# Substitutions in a minibinder against a DUF1893 protein

The target was a DUF1893 domain-containing protein from Bacillota, possibly just one domain of it.

Target sequence: MDILEYGKEQLIERDLNLLVLKEDKEIVFQSNKMGILPMYEFYRLNFEEEVYVIDKFIGLGASRLLLNSKSKLMGLFTFVISKDAKELLKDNNIEVVKEREVEKILNKDKTDFCPIEKLSMENEKFDVFLEKLEEFIGKMKQK

Its site combined nonpolar residues, including Met34, Phe57, Phe79 and Val102, with charged ones such as Asp15, Lys56, Arg100 and Lys110. The 65-residue binder met it with two helices and their connecting loop.

Starting binder: SEEEMKELEKEAKEYKAEVKKLEKEFLDAVKNEKASEEEVAGKLADLPGIEMEYIEVLFQMEKLN

The two are predicted to dock like this:
């Protein structure tokens, strides 16, 4: 069975939003947290091996975290990818396996990009994007 | 207090059930070949987006300081 198909089945069966596997199917990271938190937490592990990533949906924010991760990305599956995320990944020689593509990952009232997408667009340099993301996450943990 | 913890656990269970319902609707739309791109994007946006609410709170807190 293809490792990405196996991971897709495991993501659903385990009720996860992010699953990270090695080629031998070892789970090195899993999370059912919402939004950007799963990919951010995986990024922070500084995991340095080859991985296959299964994510429920991927936008620019998650893509930038993954591309700047210490891991070598061997495969990527998602149910939904944004147009901008697909182009960014392709420009970095990552061909995502996806079921659907959308123009935008929308905010809650469906009038504009979601806030994480806007944060990523407004901060072209990864270091600045990451700093602002971490400020947001840090303030939420204090509550 | 134990009363506050029980109330929070009940609210968390109801919230989780709603999230699972919305996740099912999202995945059904992804699998539905007749679903438009806009329908899929809409169902995705219906999923609870913790970053949206927290981003707004962060910006308002910075304005107050």
């Amino acid at each position: 069975m293809d490792i990405l198909e196996y991971g897709k089945e495991q993501l659903i069966e385990r009720d996860l939003n992010l699953l990270v596997l090695k080629e031998d199917k070892e789970i090195v990271f899993q999370s059912n947290k919402m939004g950007i938190l799963p990919m951010y937490e995986f990024y922070r592990l500084n995991f340095e091996e080859e991985v296959y990533v299964i994510d429920k949906f991927i936008g620019l924010g998650a893509s930038r975290l993954l591309l700047n991760s210490k891991s070598k990305l061997m495969g990527l599956f998602t149910f939904v990818i944004s147009k901008d995320a697909k182009e960014l990944l392709k420009d970095n020689n990552i061909e995502v396996v996806k079921e659907r593509e959308v123009e935008k990952i929308l905010n809650k009232d469906k009038t504009d990009f979601c806030p994480i997408e806007k944060l990523s667009m407004e901060n072209e340099k990864f270091d600045v994007f990451l700093e602002k993301l971490e400020e947001f996450i840090g303030k939420m943990k204090q509550k | 207090s134990e009363e506050e913890m029980k109330e929070l656990e009940k609210e968390a269970k109801e919230y989780k059930a709603e999230v699972k319902k919305l996740e099912k609707e999202f995945l059904d739309a992804v699998k539905n070949e007749k679903a438009s791109e806009e329908e899929v994007a809409g169902k995705l946006a219906d999923l609870p987006g913790i970053e949206m609410e927290y981003i707004e709170v962060l910006f308002q807190m910075e304005k107050l300081n």

Every structure and binding effect described here was predicted by computation, not measured. Each mutant was built from the baseline, the best design up to that point, and compared with it. Substitutions always refer to the binder.

## F26H, L27A and V40R

Binder Phe26 and Leu27 both rested on target Phe79, and binder Val40 on target Arg100 and Val102. Owing to these substitutions, the predicted complex weakened greatly. No reliable pose emerged, perhaps because three nonpolar contacts were disturbed at once.

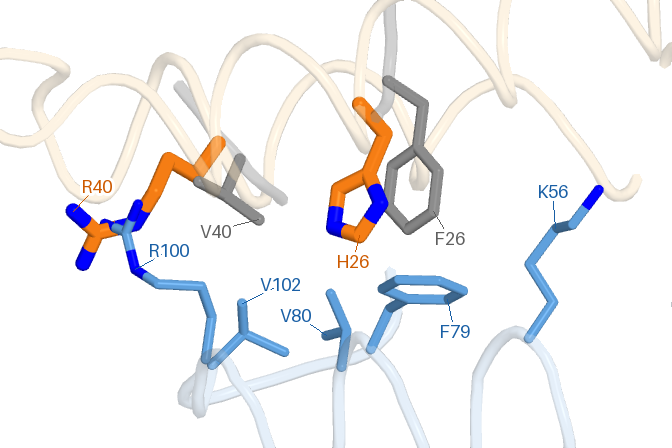
F26H and V40R are overlaid on the earlier pose near target Phe79 and Arg100, with old side chains gray, new ones orange and target residues blue. In every panel, a dashed line is a polar contact in that particular model; only those that persist from model to model count as bonds in the text.

## V40I, A45R and I50V

In the binder's second helix, Val40 touched target Val102, Ala45 met target Leu106 and Lys110, and Ile50 grazed target Phe136. Checked in silico, the mutant looked like a major downgrade. It could not be placed confidently; arginine may have been crowded or repelled beside target Lys110.

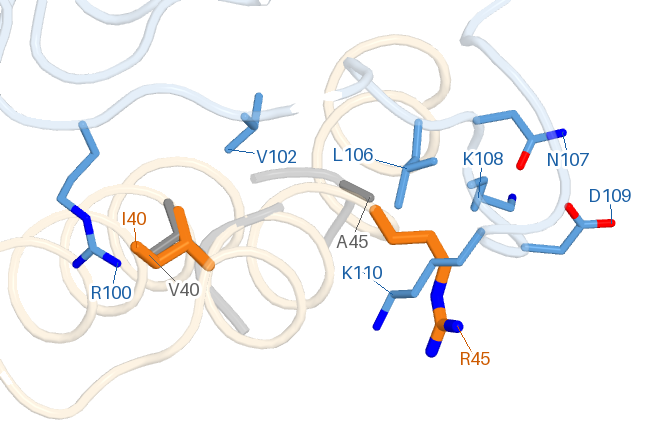
A45R and V40I are overlaid on the earlier pose near target Val102, Leu106 and Lys110.

## E23L, E37D and L58Q

Binder Glu23 formed a salt bridge with target Lys56, binder Glu37 hydrogen-bonded to the backbone of target Glu103, and binder Leu58 had no steady partner. With these substitutions, predicted binding came out about equal to the baseline. In a shifted pose, the leucine met target Met34, the aspartate paired with target Arg100, and the glutamine touched target Lys33. Gains apparently offset losses.

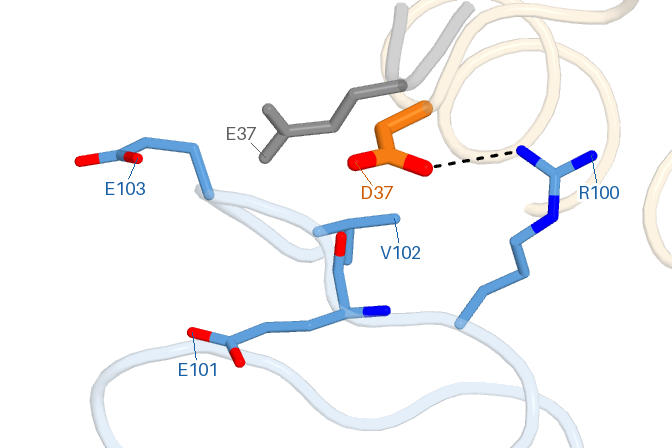
E37D is shown with target Arg100 through Glu103.

## I50T

Binder Ile50 only brushed target Met34, Gly35 and Phe136. The binder bearing I50T was predicted to stick about as well as the baseline. Threonine settled against target Ile116 and Phe136, suggesting that this position tolerated a small polar group.

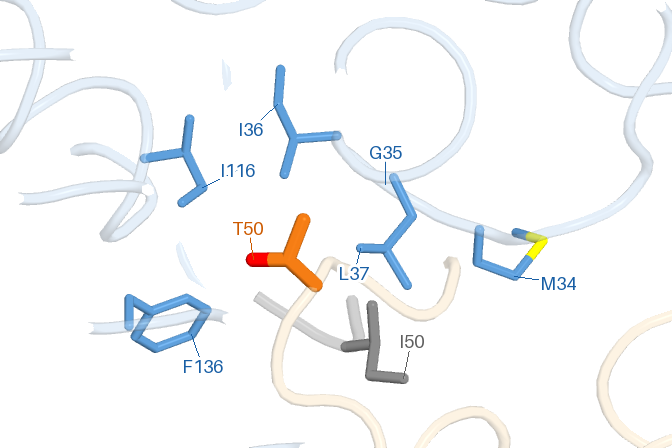
I50T is shown with target Met34, Ile116 and Phe136.

## N32D, E37N and A45V

Binder Asn32 made a backbone hydrogen bond to target Arg100, while binder Glu37 and Ala45 touched target Val102 and Leu106, respectively. In this binder, the substitutions did not appreciably alter computed binding. The pose differed, however: the aspartate lacked a steady partner, the asparagine met target Glu99, and the valine met target Arg100 and Val102. The tie therefore said little about the original arrangement.

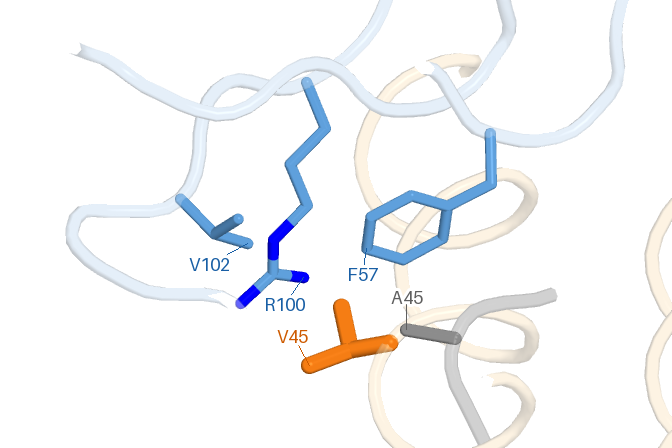
A45V is shown near target Phe57, Arg100 and Val102, with the old binder overlaid on the new pose.

## K20F, F26G and A41V

Binder Lys20 paired with target Asp15, binder Phe26 covered target Lys56, Phe79 and Val80, and binder Ala41 touched target Val102. When it came to this mutant, predicted binding got much worse. No dependable pose remained. Glycine removes the ring and destabilizes helices, although the other substitutions may have contributed.

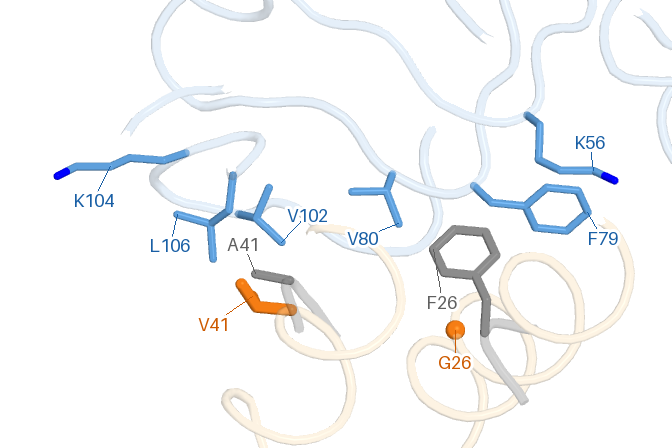
A41V and F26G are overlaid on the earlier pose near target Phe79, Val80 and Val102.

## F26H, A29V and E37Y

Binder Phe26 lay on target Phe79, while binder Ala29 and Glu37 hydrogen-bonded to target Arg100 and Glu103, respectively. Owing to these substitutions, the modelled complex weakened sharply, and its geometry became uncertain. Every mutant lacking binder Phe26 had fared badly, suggesting that the ring mattered, though it was never changed alone.

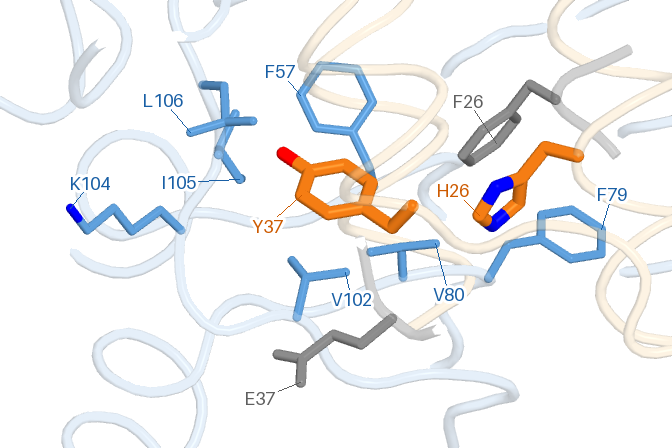
E37Y and F26H are overlaid on the earlier pose near target Phe79 and Val102.

## A29R, E53H and Y54R

Binder Ala29 bonded through its backbone to target Arg100, binder Glu53 had no steady contact, and binder Tyr54 touched target Met140. Checked in silico, this looked like a large downgrade. No trustworthy pose formed; added positive charge may have suited this lysine-rich site poorly.

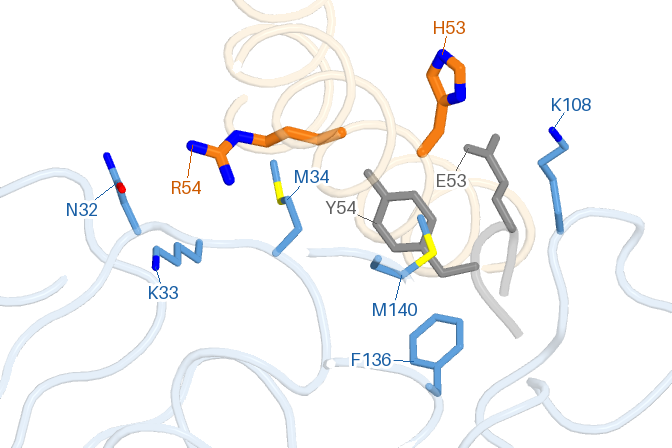
E53H and Y54R are overlaid on the earlier pose near target Met34, Lys108 and Met140.

## A41L, Y54E and E62D

Binder Ala41 and Tyr54 touched target Val102 and Met140, respectively; binder Glu62 had no regular partner. With these substitutions, predicted binding came out far weaker than for the baseline. The leucine stayed on target Val102, the glutamate paired with target Lys108, and the aspartate grazed target Lys33. The pose shifted, parting binder Val40 from target Val102 and binder Ala45 from target Leu106, which possibly outweighed the new salt bridge.

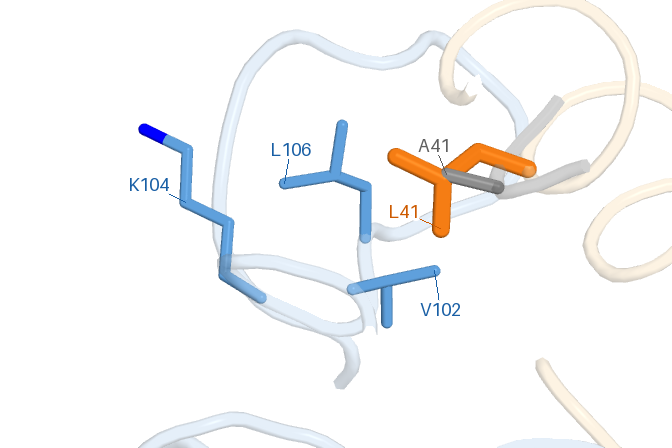
A41L is shown with target Val102, Lys104 and Leu106.

## K20I, V40F and V57Y

Binder Lys20 paired with target Asp15, binder Val40 sat against target Arg100 and Val102, and binder Val57 made no lasting contact. The binder bearing these substitutions was predicted to stick far worse than the baseline. Its placement was unresolved; the missing salt bridge and crowding at position 40 were both plausible causes.

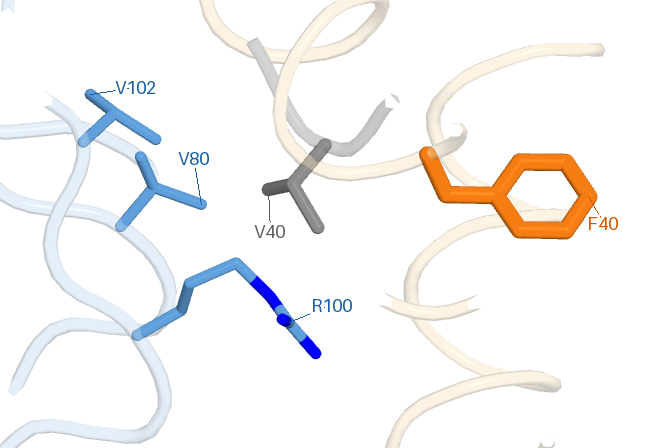
V40F is shown with target Val80, Arg100 and Val102.

## V30M, A45Y and L58D

Binder Val30 contacted target Phe79, Glu99 and Arg100, binder Ala45 met target Leu106 and Lys110, and binder Leu58 lacked a steady partner. In this binder, the substitutions greatly reduced predicted binding. No convincing pose appeared, perhaps because two small contact residues had become bulky. The starting design remained the baseline.

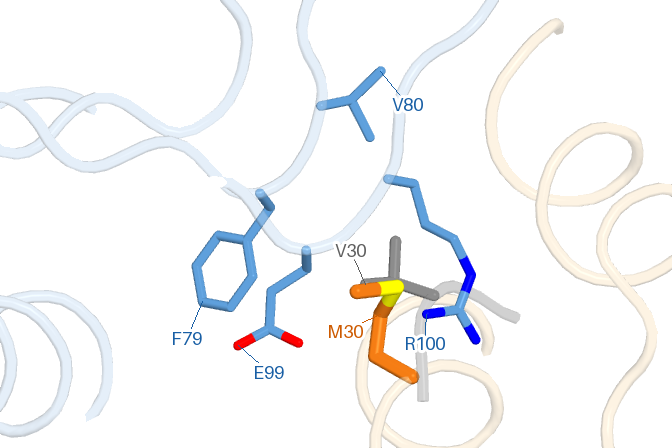
V30M is shown with target Phe79, Glu99 and Arg100.

## P48I

Binder Pro48, within the second helix, made only glancing contact with target Met34. When it came to P48I, predicted binding got much better, and this mutant became the baseline. Isoleucine nestled against target Phe57. The pose shifted, bringing binder Tyr54 and Ile55 onto target Met34 and pairing binder Glu56 with target Lys143. Proline cannot donate a helical backbone hydrogen bond, so its replacement probably steadied the helix while adding nonpolar contact.

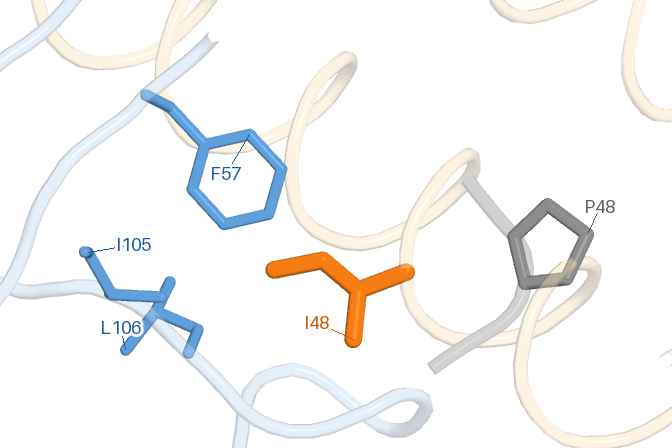
P48I is shown with target Phe57, Ile105 and Leu106.

## F59L

Binder Phe59 now lay against target Met140 and Lys141. Owing to F59L, the predicted complex weakened. Leucine kept both partners, so the contacts alone did not explain the loss; it may have covered them less fully.

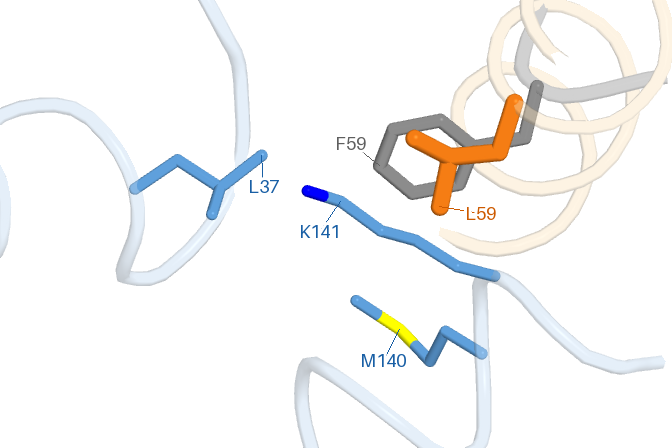
F59L is shown with target Leu37, Met140 and Lys141.

## E51A

Binder Glu51 leaned on target Met34. Checked in silico, E51A looked like a wash. Alanine retained that contact, although binder Tyr54 lost its own with the methionine. The acidic group appeared dispensable.

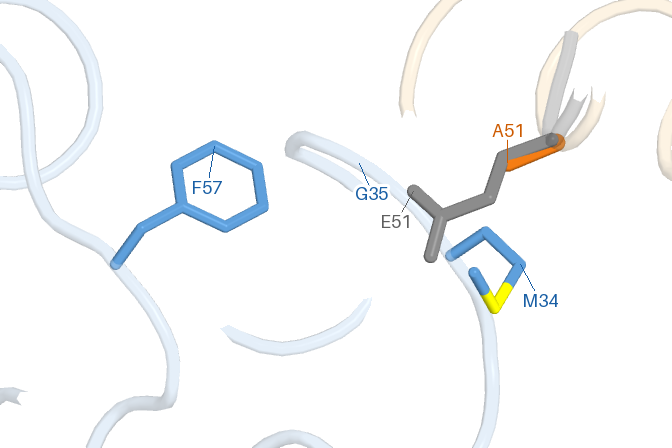
E51A is shown with target Met34, Gly35 and Phe57.

## E53Q

In this baseline, binder Glu53 formed a salt bridge with target Lys108. With E53Q, computed binding came out about equal to the baseline. Glutamine scarcely reached the lysine, while binder Met52 gained contact with target Phe136. The bridge was probably worth little, or its loss was compensated.

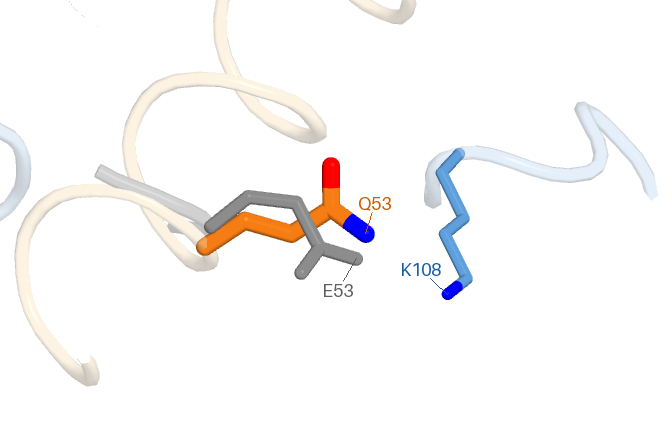
E53Q is shown with target Lys108.

## E23F

Binder Glu23 paired with target Lys56 but also sat near the like-charged target Asp15. The binder bearing E23F was expected to stick worse than the baseline. The ring lay against target Lys56, and despite gains elsewhere, binder Lys20 lost its bridge to target Asp15. Losing both original bridges may have mattered, since the earlier mutant containing E23L gave up only one and held level.

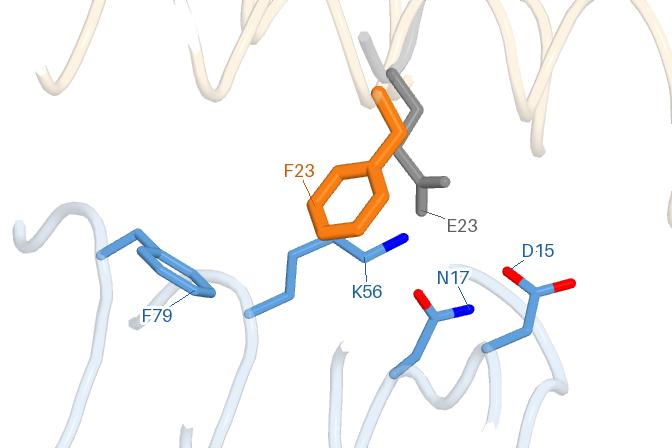
E23F is shown with target Asp15, Lys56 and Phe79.

## L27H, E51Q and Y54F

Binder Leu27 touched target Phe79, and binder Glu51 and Tyr54 touched target Met34. In this binder, the substitutions boosted predicted binding, and all three joined the baseline. Histidine reached target Lys56 as well as Phe79, while glutamine and phenylalanine stayed on target Met34. Binder Phe26 regained target Phe79, binder Met52 met target Phe136, and binder Gln60 hydrogen-bonded to the backbone of target Lys143. Both helices may have seated better, but no single substitution could be credited.

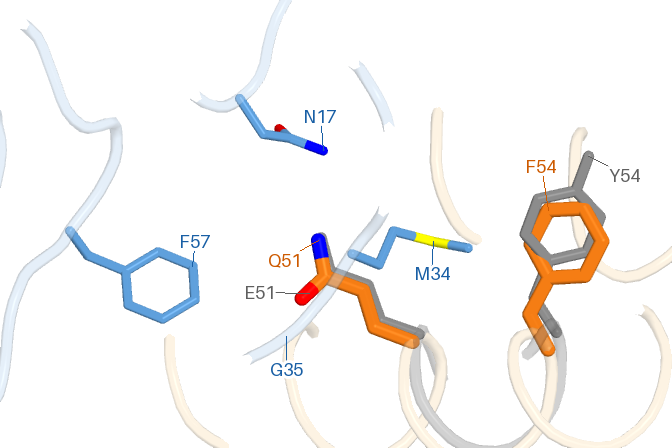
E51Q and Y54F are shown with target Asn17, Met34 and Phe57.

## L44K

Binder Leu44 sat among target Phe57, Val80 and Ile105. When it came to L44K, predicted binding got far worse, so leucine was retained. The mutant had no reliable pose, probably because burying a charge among nonpolar side chains is costly.

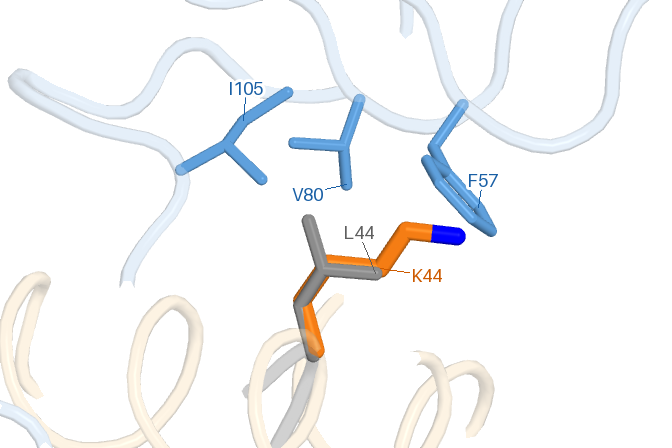
L44K is overlaid on the earlier pose near target Phe57, Val80 and Ile105.

## L27H, P48I, E51Q and Y54F together

The best design carried these four substitutions. Its interface was modelled with confidence, and its predicted binding was far better than the starting binder's.

Final binder: SEEEMKELEKEAKEYKAEVKKLEKEFHDAVKNEKASEEEVAGKLADLIGIQMEFIEVLFQMEKLN

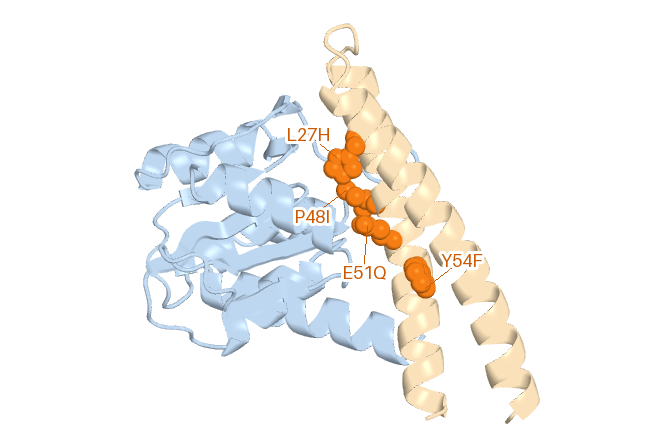
The final complex is shown with the target pale blue, the binder pale orange and the substituted side chains as orange spheres.

The predictions favored a nonpolar center on the binder's second helix, with Leu44 and Ile48 against target Phe57, and phenylalanine over leucine at binder position 59 beside target Met140. They also preferred glutamate to phenylalanine at binder position 23, opposite target Lys56. Each of these preferences rested on a single substitution.

Combined substitutions suggested, less firmly, keeping binder Phe26 on target Phe79 and compact side chains at binder positions 30, 40, 41 and 45. Binder His27, Gln51 and Phe54 were favored as a set, while positions 50, 51 and 53 tolerated modest changes. The features to avoid, by these predictions, were proline at binder position 48, a charged lysine at 44 and, more tentatively, bulky residues at the compact positions or a charge at 54.